Nanobody edits against an SGNH hydrolase-type esterase

A tryptophan on a surface loop is the landmark of this site on the target, an SGNH hydrolase-type esterase domain-containing protein from Bacillota. Two acidic residues follow it closely, and other loops add more aromatic rings. All structures and outcomes here are computed, by modelling each complex and assessing its interface, and none is measured.

Target sequence: MKIICFGDSNTWGYDPRSYLGERYPKDVRWTGLLSALPRLEVVNCGVNGRTIPNTPARVSAACAELGRYLPADVLLVMLGGNDLLCSPDFRAENVAERMERFLRDALPRLEPGRTLLVSPPPMRPGAWVDEERLITESARLGECLARTAEVLGLEFADAAAWAPGLCFDGVHLDEAGHRAVFEGVRRALGL

Starting nanobody: EVQLVESGGGLVQAGGSLRLSCAASGSLPIRNVMGWYRQAPGKQRVVVASISTSGRTLYSNSVKGRFTISRDNAKNTVYLQMNSLKPEDTAVYYCWLSNTPTLNYWGQGTQVTVSS

Modelled complex:
């Protein structure tokens, strides 16, 4: 089974405790834990700071990136947190609208065997999460993205249900959070 | 590009006080977070305190009530007032600035040594 994980810094495995913005080791980050399962190939397409591709050029660039690893049995998409962080007026509905537009355009080009949409971990108070909108709207992403998955006929999982631990910044998974996401993704995929 | 220059470290006896300062220079976004991390010998770098441009503060539990973080937005300078210092506070203190959650800048560090 081949899984492509398309995501942001929480997929890349960014460790905000590191001196130089380093990456959690492969045996700590959830994609690496997943790749240790028998007969599983995991392609980590996480990029620090990634938002949902929202222009024709950005959609095409994302499809070219992912296309290098096709065919794939599963495309896993976990994005939306940076859309809230980078756009000061954004609500969960705005993120879900971007996701629907992106997936309607990208999925026919990529043709993965399955698509799993994962709502990202909700933000908590922390060094980068000091306004109510980020907490409130990230907590609402699960319900809005679940509707997006339903409309598009996709599999869905909500990382909020896994209660993943976060670092001091209120945004990035800690080591226990990476393990919680691994366990949740494994269950969602029936592995 | 952003540069961070720390000052104010040194040797102090337990129960004493120090004040660290860190000046940021370069092209800074209007909204950012500044703060301090510390690294004791053989330990991982851990957060001490942070302050946003709006003045919101966070402290690690080990320093609450003893340390106070403040900033001067006009000078892009962050301060850490460290009172009631303990030998356990001995570490290299790093100034830290975050202009996005995944774009961080670090100072070279300043040594704080608390003798018993």
């Amino acid at each position: 089974m081949k899984i492509i994980c398309f995501g942001d810094s929480n997929t890349w495995g960014y460790d905000p405790r590191s001196y130089l913005g380093e990456r959690y080791p492969k045996d700590v980050r959830w994609t690496g834990l997943l790749s240790a399962l028998p007969r599983l190939e995991v392609v980590n397409c996480g990029v620090n700071g990634r938002t949902i591709p929202n222009t024709p050029a950005r959609v095409s660039a994302a499809c070219a990136e992912l296309g290098r690893y096709l065919p794939a049995d599963v495309l896993l998409v976990m994005l939306g947190g940076n859309d809230l962080l980078c756009s000061p007026d954004f609500r969960a509905e705005n993120v879900a609208e971007r996701m629907e537009r992106f997936l309607r355009d990208a999925l026919p080009r990529l043709e993965p065997g399955r698509t799993l949409l994962v709502s990202p971990p909700p933000m908590r108070p922390g060094a980068w999460v000091d306004e109510e909108r980020l907490i409130t709207e990230s907590a609402r992403l699960g319900e809005c993205l679940a509707r997006t998955a339903e409309v598009l006929g996709l599999e869905f999982a909500d990382a909020a249900a896994w209660a993943p631990g976060l670092c001091f910044d209120g945004v990035h998974l800690d080591e226990a959070g990476h393990r919680a996401v691994f366990e949740g993704v494994r269950r969602a995929l029936g592995l | 590009e952003v540069q961070l220059v720390e000052s104010g470290g040194g040797l102090v006896q337990a129960g004493g006080s120090l004040r660290l300062s860190c000046a940021a220079s370069g092209s800074l976004p209007i909204r950012n977070v500044m703060g301090w991390y510390r690294q004791a010998p053989g330990k991982q770098r851990v957060v001490v305190a942070s302050i946003s441009t709006s003045g919101r503060t966070l402290y690690s539990n080990s320093v609450k009530g003893r340390f106070t973080i403040s900033r001067d937005n006009a000078k892009n300078t962050v301060y850490l007032q460290m009172n009631s210092l303990k030998p356990e506070d001995t570490a290299v203190y790093y100034c830290w600035l975050s202009n996005t959650p995944t774009l961080n800048y670090w100072g070279q560090g300043t040594q704080v040594t608390v003798s018993s």

Numbering is sequential along each chain and follows no antibody scheme. At the start, the binder's Val33, Ser98 and Pro101 surround the target's Trp128, while its Ser52 and Arg56 meet the target's Asp130. Each variant is made from the parent sequence, meaning the best design so far, and is compared with it.

L58V shortens a CDR2 leucine that rests against the target's Gly126 and Phe168. Predicted binding is stronger, and the edit is kept. Valine retains only the Gly126 contact, while the binder's Arg56 gains one with the target's Pro125. The smaller side chain may let CDR2 settle better against that loop.

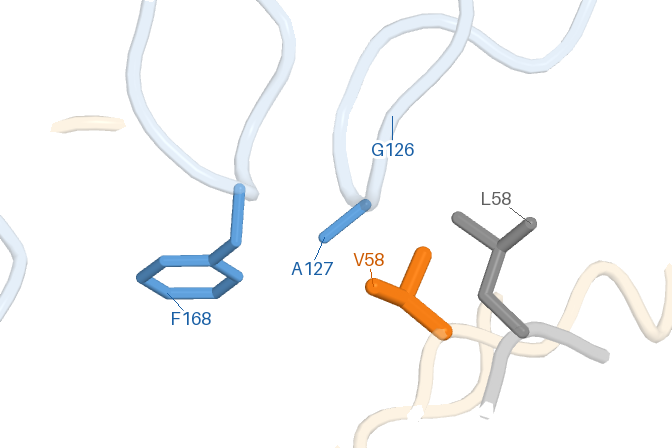
L58V near Gly126 and Phe168, with the old side chain gray, the new one orange and target residues blue. Dashes in these pictures mark polar contacts in a single prediction; the description keeps to bonds found in a majority of the models.

V58Q replaces that valine, which touches the target's Gly126, with a longer, polar glutamine. This is predicted to diminish binding, so valine stays. Gln58 still meets Gly126, and the binder's Ser52 gains packing against the target's Asp130, but binder Arg56 trades its Pro125 contact for a hydrogen bond to the target's Val129 backbone. Position 58 seems to prefer a compact, nonpolar residue.

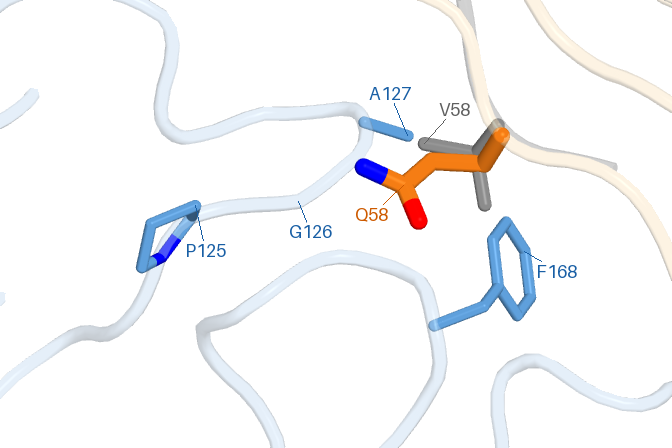
V58Q beside the target's Pro125, Gly126 and Phe168.

In CDR1, N32R puts arginine in place of an asparagine that only grazes the target's Trp128. Predicted binding is weaker, and the edit is dropped. Arginine finds no stable partner on the target, and the binder's Ser52 gains packing against Asp130, so the contacts do not readily explain the loss.

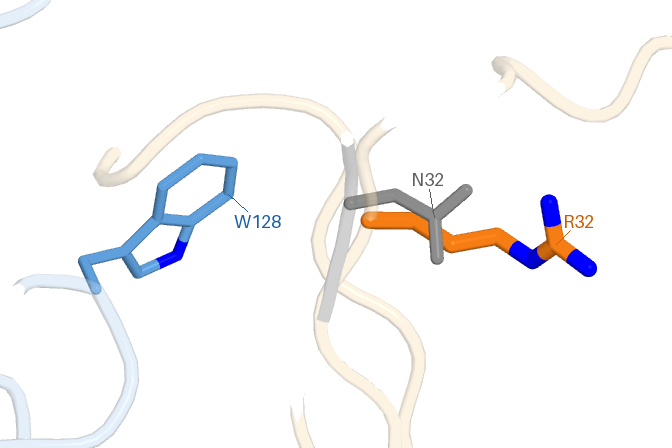
N32R near the target's Trp128.

S98P and N99G alter neighbours in CDR3, where Ser98 lies against the target's Trp128 and hydrogen-bonds to it, and Asn99 brushes it. Predicted binding is far weaker, and neither edit is kept. The complex cannot be modelled with confidence. Proline removes a hydroxyl and constrains the backbone while glycine loosens it, so either could disturb the loop.

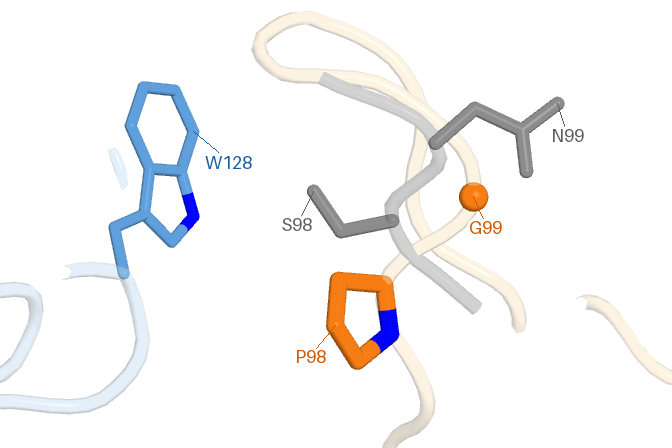
S98P and N99G with the target's Trp128.

R31S and T102R change CDR1 and CDR3 together. Arg31 leans on the target's Trp128, hydrogen-bonds to its backbone and forms a salt bridge with Asp130, while Thr102 sits against the target's Tyr14 and Asn48. The pair is predicted to diminish binding greatly and is discarded. No reliable binding arrangement emerges. A lost charge pair, crowding at 102, or both could be responsible.

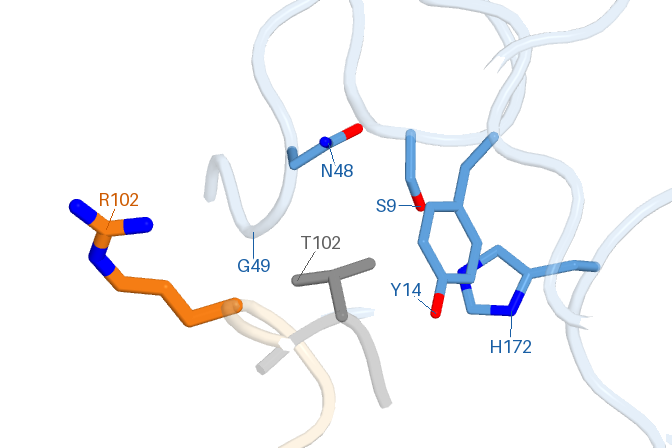
T102R among the target's Tyr14, Asn48 and His172.

R31K exchanges the same arginine, the partner of Trp128 and Asp130, for lysine, while N99L replaces the asparagine at the edge of Trp128. Predicted binding is stronger, and both edits enter the parent sequence. Lys31 loses the backbone hydrogen bond but stays on Trp128 and forms salt bridges with both Asp130 and Glu131 of the target. Leu99 hardly makes contact. The added charge pairing is a plausible cause, though neither edit is tested alone.

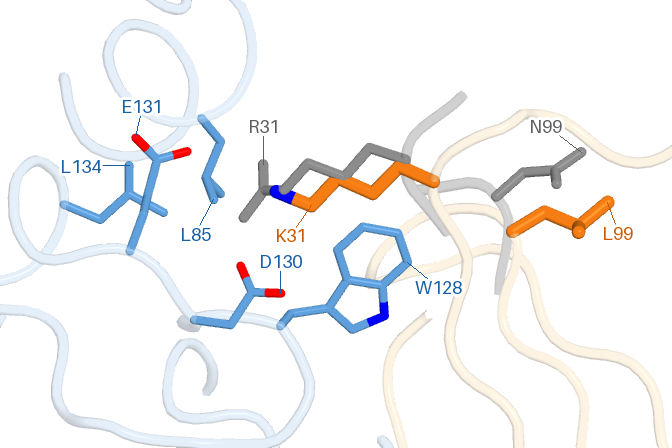
R31K and N99L with the target's Trp128, Asp130 and Glu131.

R56K changes the CDR2 arginine lying against the target's Asp130, and S98D changes the serine bonded to Trp128. This variant has much weaker predicted binding and is set aside. Its placement on the target is too uncertain to assign contacts. Burying a carboxylate beside the tryptophan ring may be costly, but the lysine could also contribute.

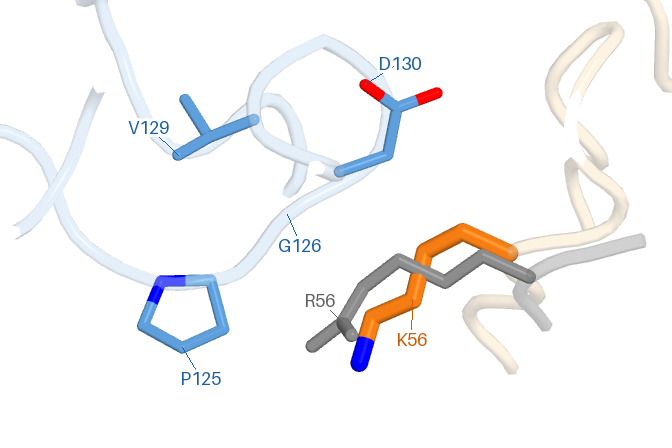
R56K near the target's Pro125 and Asp130.

N32Y and T102W bring in aromatic rings where asparagine skims the target's Trp128 and threonine meets Tyr14 and Asn48. Predicted binding is far weaker, leaving the parent sequence unchanged. Tyr32 remains peripheral, and Trp102 adds the target's Gly49 and Asn82 to threonine's contacts, but the binder's Lys31 loses its packing on Trp128. The added bulk may shift the binder out of its seat.

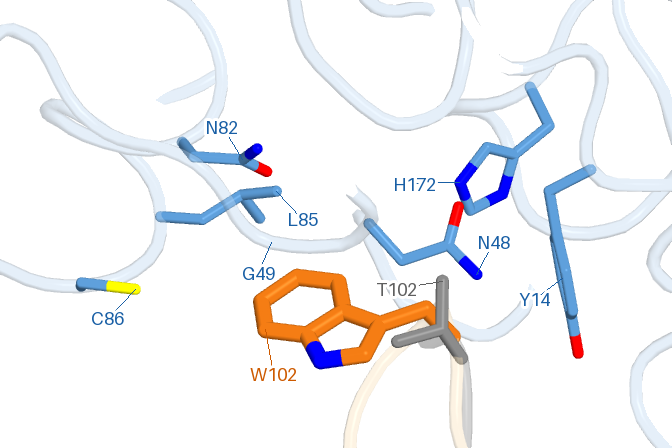
T102W among the target's Tyr14, Asn48, Gly49 and Asn82.

T102N alone swaps the threonine against Tyr14 and Asn48 for a small amide. It is predicted to diminish binding sharply, so threonine stays. Asparagine keeps Asn48 and hydrogen-bonds to the target's His172, but loses Tyr14. Threonine's branched shape probably fits that ring in a way the new bond cannot replace.

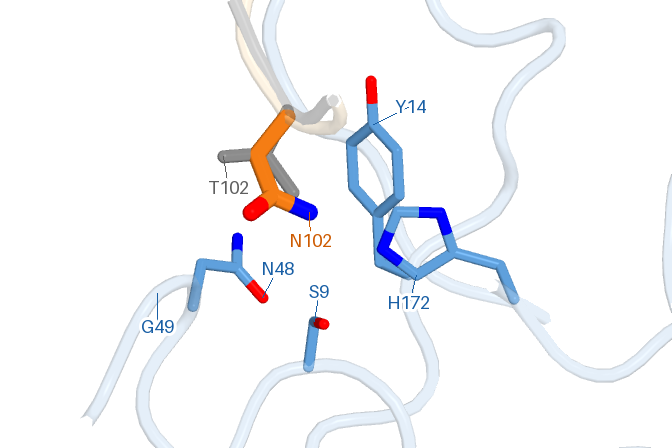
T102N with the target's Tyr14, Asn48 and His172.

N32L and S98E replace two binder residues near the target's Trp128, the asparagine that scarcely reaches it and the serine that bonds to it. Predicted binding is much weaker, and both edits are dropped. Leu32 stays marginal and Glu98 preserves the bond and the packing, so the contacts offer no explanation. One possibility is the cost of stripping water from a charged group at 98.

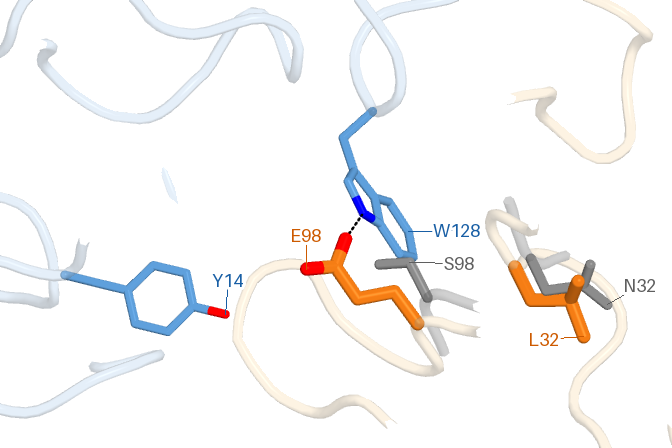
S98E and N32L near the target's Tyr14 and Trp128.

With T102Q, a longer amide replaces the threonine touching Tyr14 and Asn48. The result is weaker predicted binding, and the edit is not kept. Glutamine hydrogen-bonds to the target's Ser9 and His172 and lies against Asn48 and His172. Like asparagine, it gives up Tyr14, which again suggests that this packing outweighs extra polar bonds.

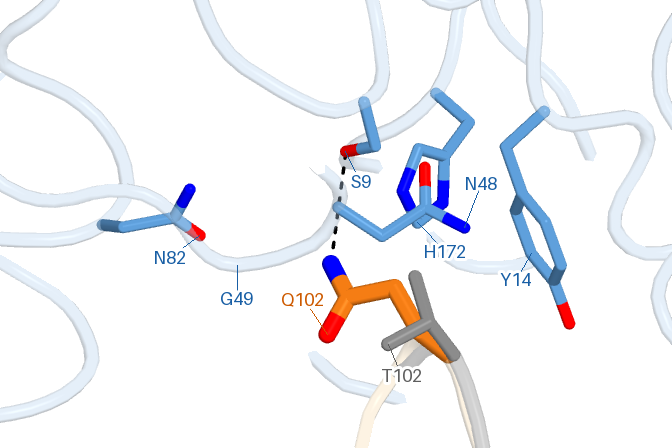
T102Q among the target's Ser9, Tyr14, Asn48 and His172.

K31F and R56L make two basic residues hydrophobic. Lys31 touches the target's Trp128 and pairs with Asp130 and Glu131, and Arg56 rests on Asp130. Together the edits are predicted to diminish binding greatly, and they are discarded. Phe31 contacts Trp128 and Asp130, and Leu56 contacts Asp130, but both salt bridges are gone. That loss is the likeliest cause, although the edits are not separated.

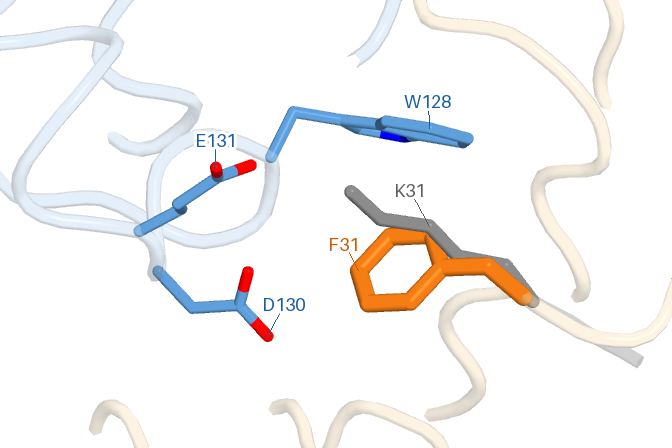
K31F beside the target's Trp128, Asp130 and Glu131.

S98L substitutes leucine for the serine that touches and hydrogen-bonds to the target's Trp128. Predicted binding is weaker, so serine remains. Leucine keeps the packing without the bond, and the binder's Lys31 loses its salt bridge to Glu131. Both the small size and the hydroxyl of serine appear useful.

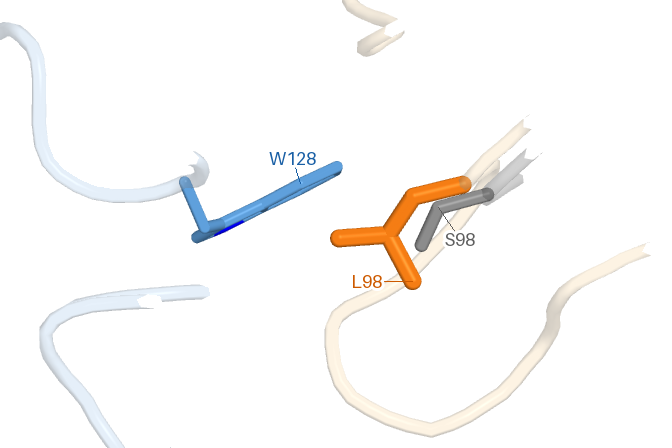
S98L against the target's Trp128.

R56M and L99F replace the arginine on the target's Asp130 and the leucine at the fringe of Trp128. The pair is predicted to boost binding and is carried forward. Met56 still lies against Asp130, and Phe99 only brushes Trp128. The contacts do not account for the gain or assign it to either edit, but position 56 evidently can do without a charge.

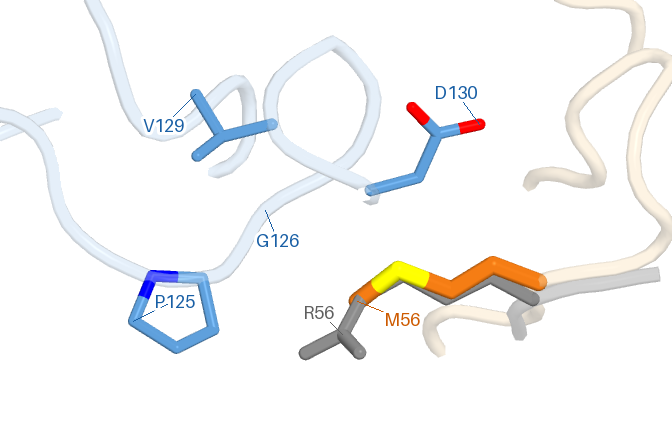
R56M near the target's Pro125 and Asp130.

T100E places an acid in CDR3, where threonine makes only glancing contact with the target's Trp128. Predicted binding is weaker, and the parent sequence stands. Glutamate is just as peripheral, so direct contacts give no reason. Longer-range repulsion from the target's Asp130 and Glu131 is possible.

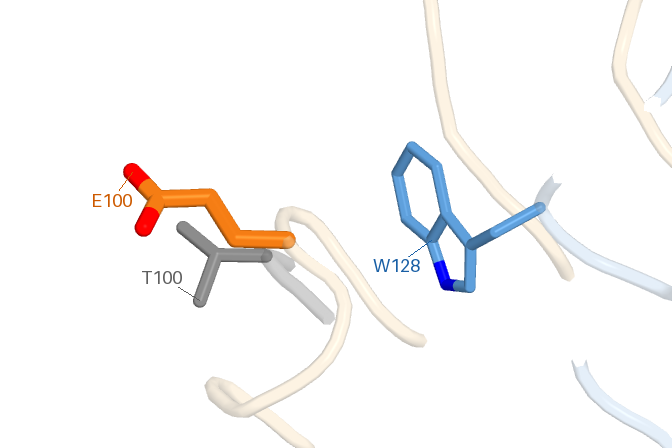
T100E near the target's Trp128.

S54R puts arginine in place of a CDR2 serine that hydrogen-bonds to the target's Asp130. The edit is predicted to boost binding and is kept. Arginine loses the bond and rests against Asp130 instead. No salt bridge is modelled, but its positive charge may complement the acidic loop.

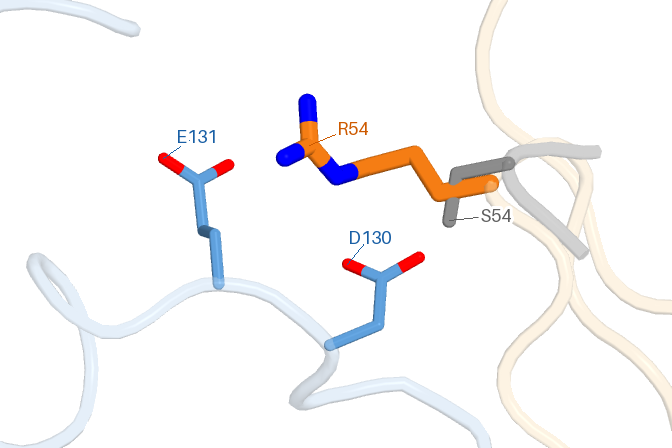
S54R beside the target's Asp130 and Glu131.

V33M lengthens the CDR1 valine nestled against the target's Ala127 and Trp128, and N104M replaces the CDR3 asparagine that hydrogen-bonds to the target's Tyr14. Predicted binding is far weaker, and neither edit is retained. The modelling yields no dependable complex. Crowding at 33 or the loss of a polar partner for Tyr14 could each explain this.

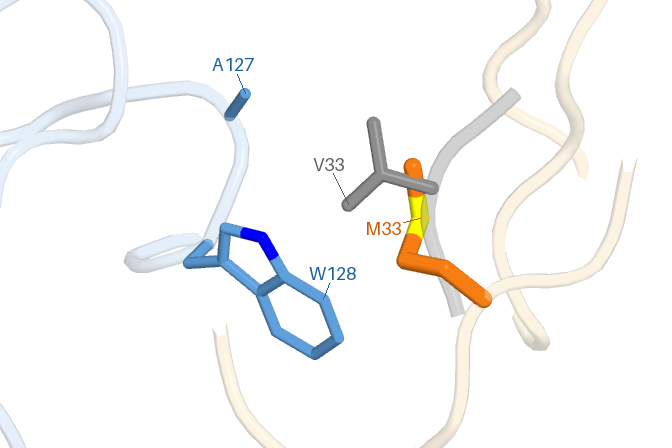
V33M next to the target's Ala127 and Trp128.

The best design overall carries R31K, S54R, R56M, L58V and N99F, the last by way of leucine. Its predicted binding is far stronger than that of the starting nanobody, and its interface is modelled with confidence.

Final sequence: EVQLVESGGGLVQAGGSLRLSCAASGSLPIKNVMGWYRQAPGKQRVVVASISTRGMTVYSNSVKGRFTISRDNAKNTVYLQMNSLKPEDTAVYYCWLSFTPTLNYWGQGTQVTVSS

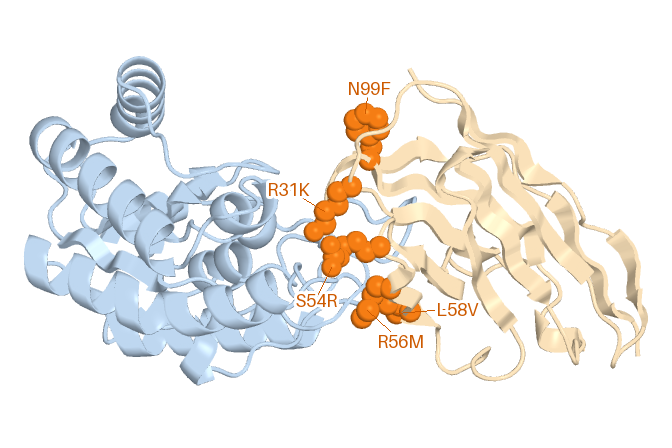
The final complex, with the target pale blue, the binder pale orange and side chains that differ from the start as orange spheres.

The predictions favor a binder that surrounds the target's Trp128 with compact residues, namely Val33, Pro101 and a hydrogen-bonding Ser98, and that meets the target's Tyr14 with Thr102 and Asn104. Facing the acidic Asp130 and Glu131, they favor positive charge at binder positions 31 and 54, with Ser52 supplying a hydrogen bond. Valine suits position 58, and Met56 and Phe99 are favored as a pair. Several unedited binder residues complete the modelled interface: Tyr37 bonds to the backbone of the target's Pro16, Arg45 and Trp106 meet its Tyr19, and Val47 and Trp96 meet its Phe168.

The predictions argue against larger or acidic residues at 98, an acid at 100, arginine at 32 and trading the fit of Thr102 for bulk or extra hydrogen bonds. On the evidence of paired edits only, they also argue against removing the charge at 31 or placing methionines at 33 and 104.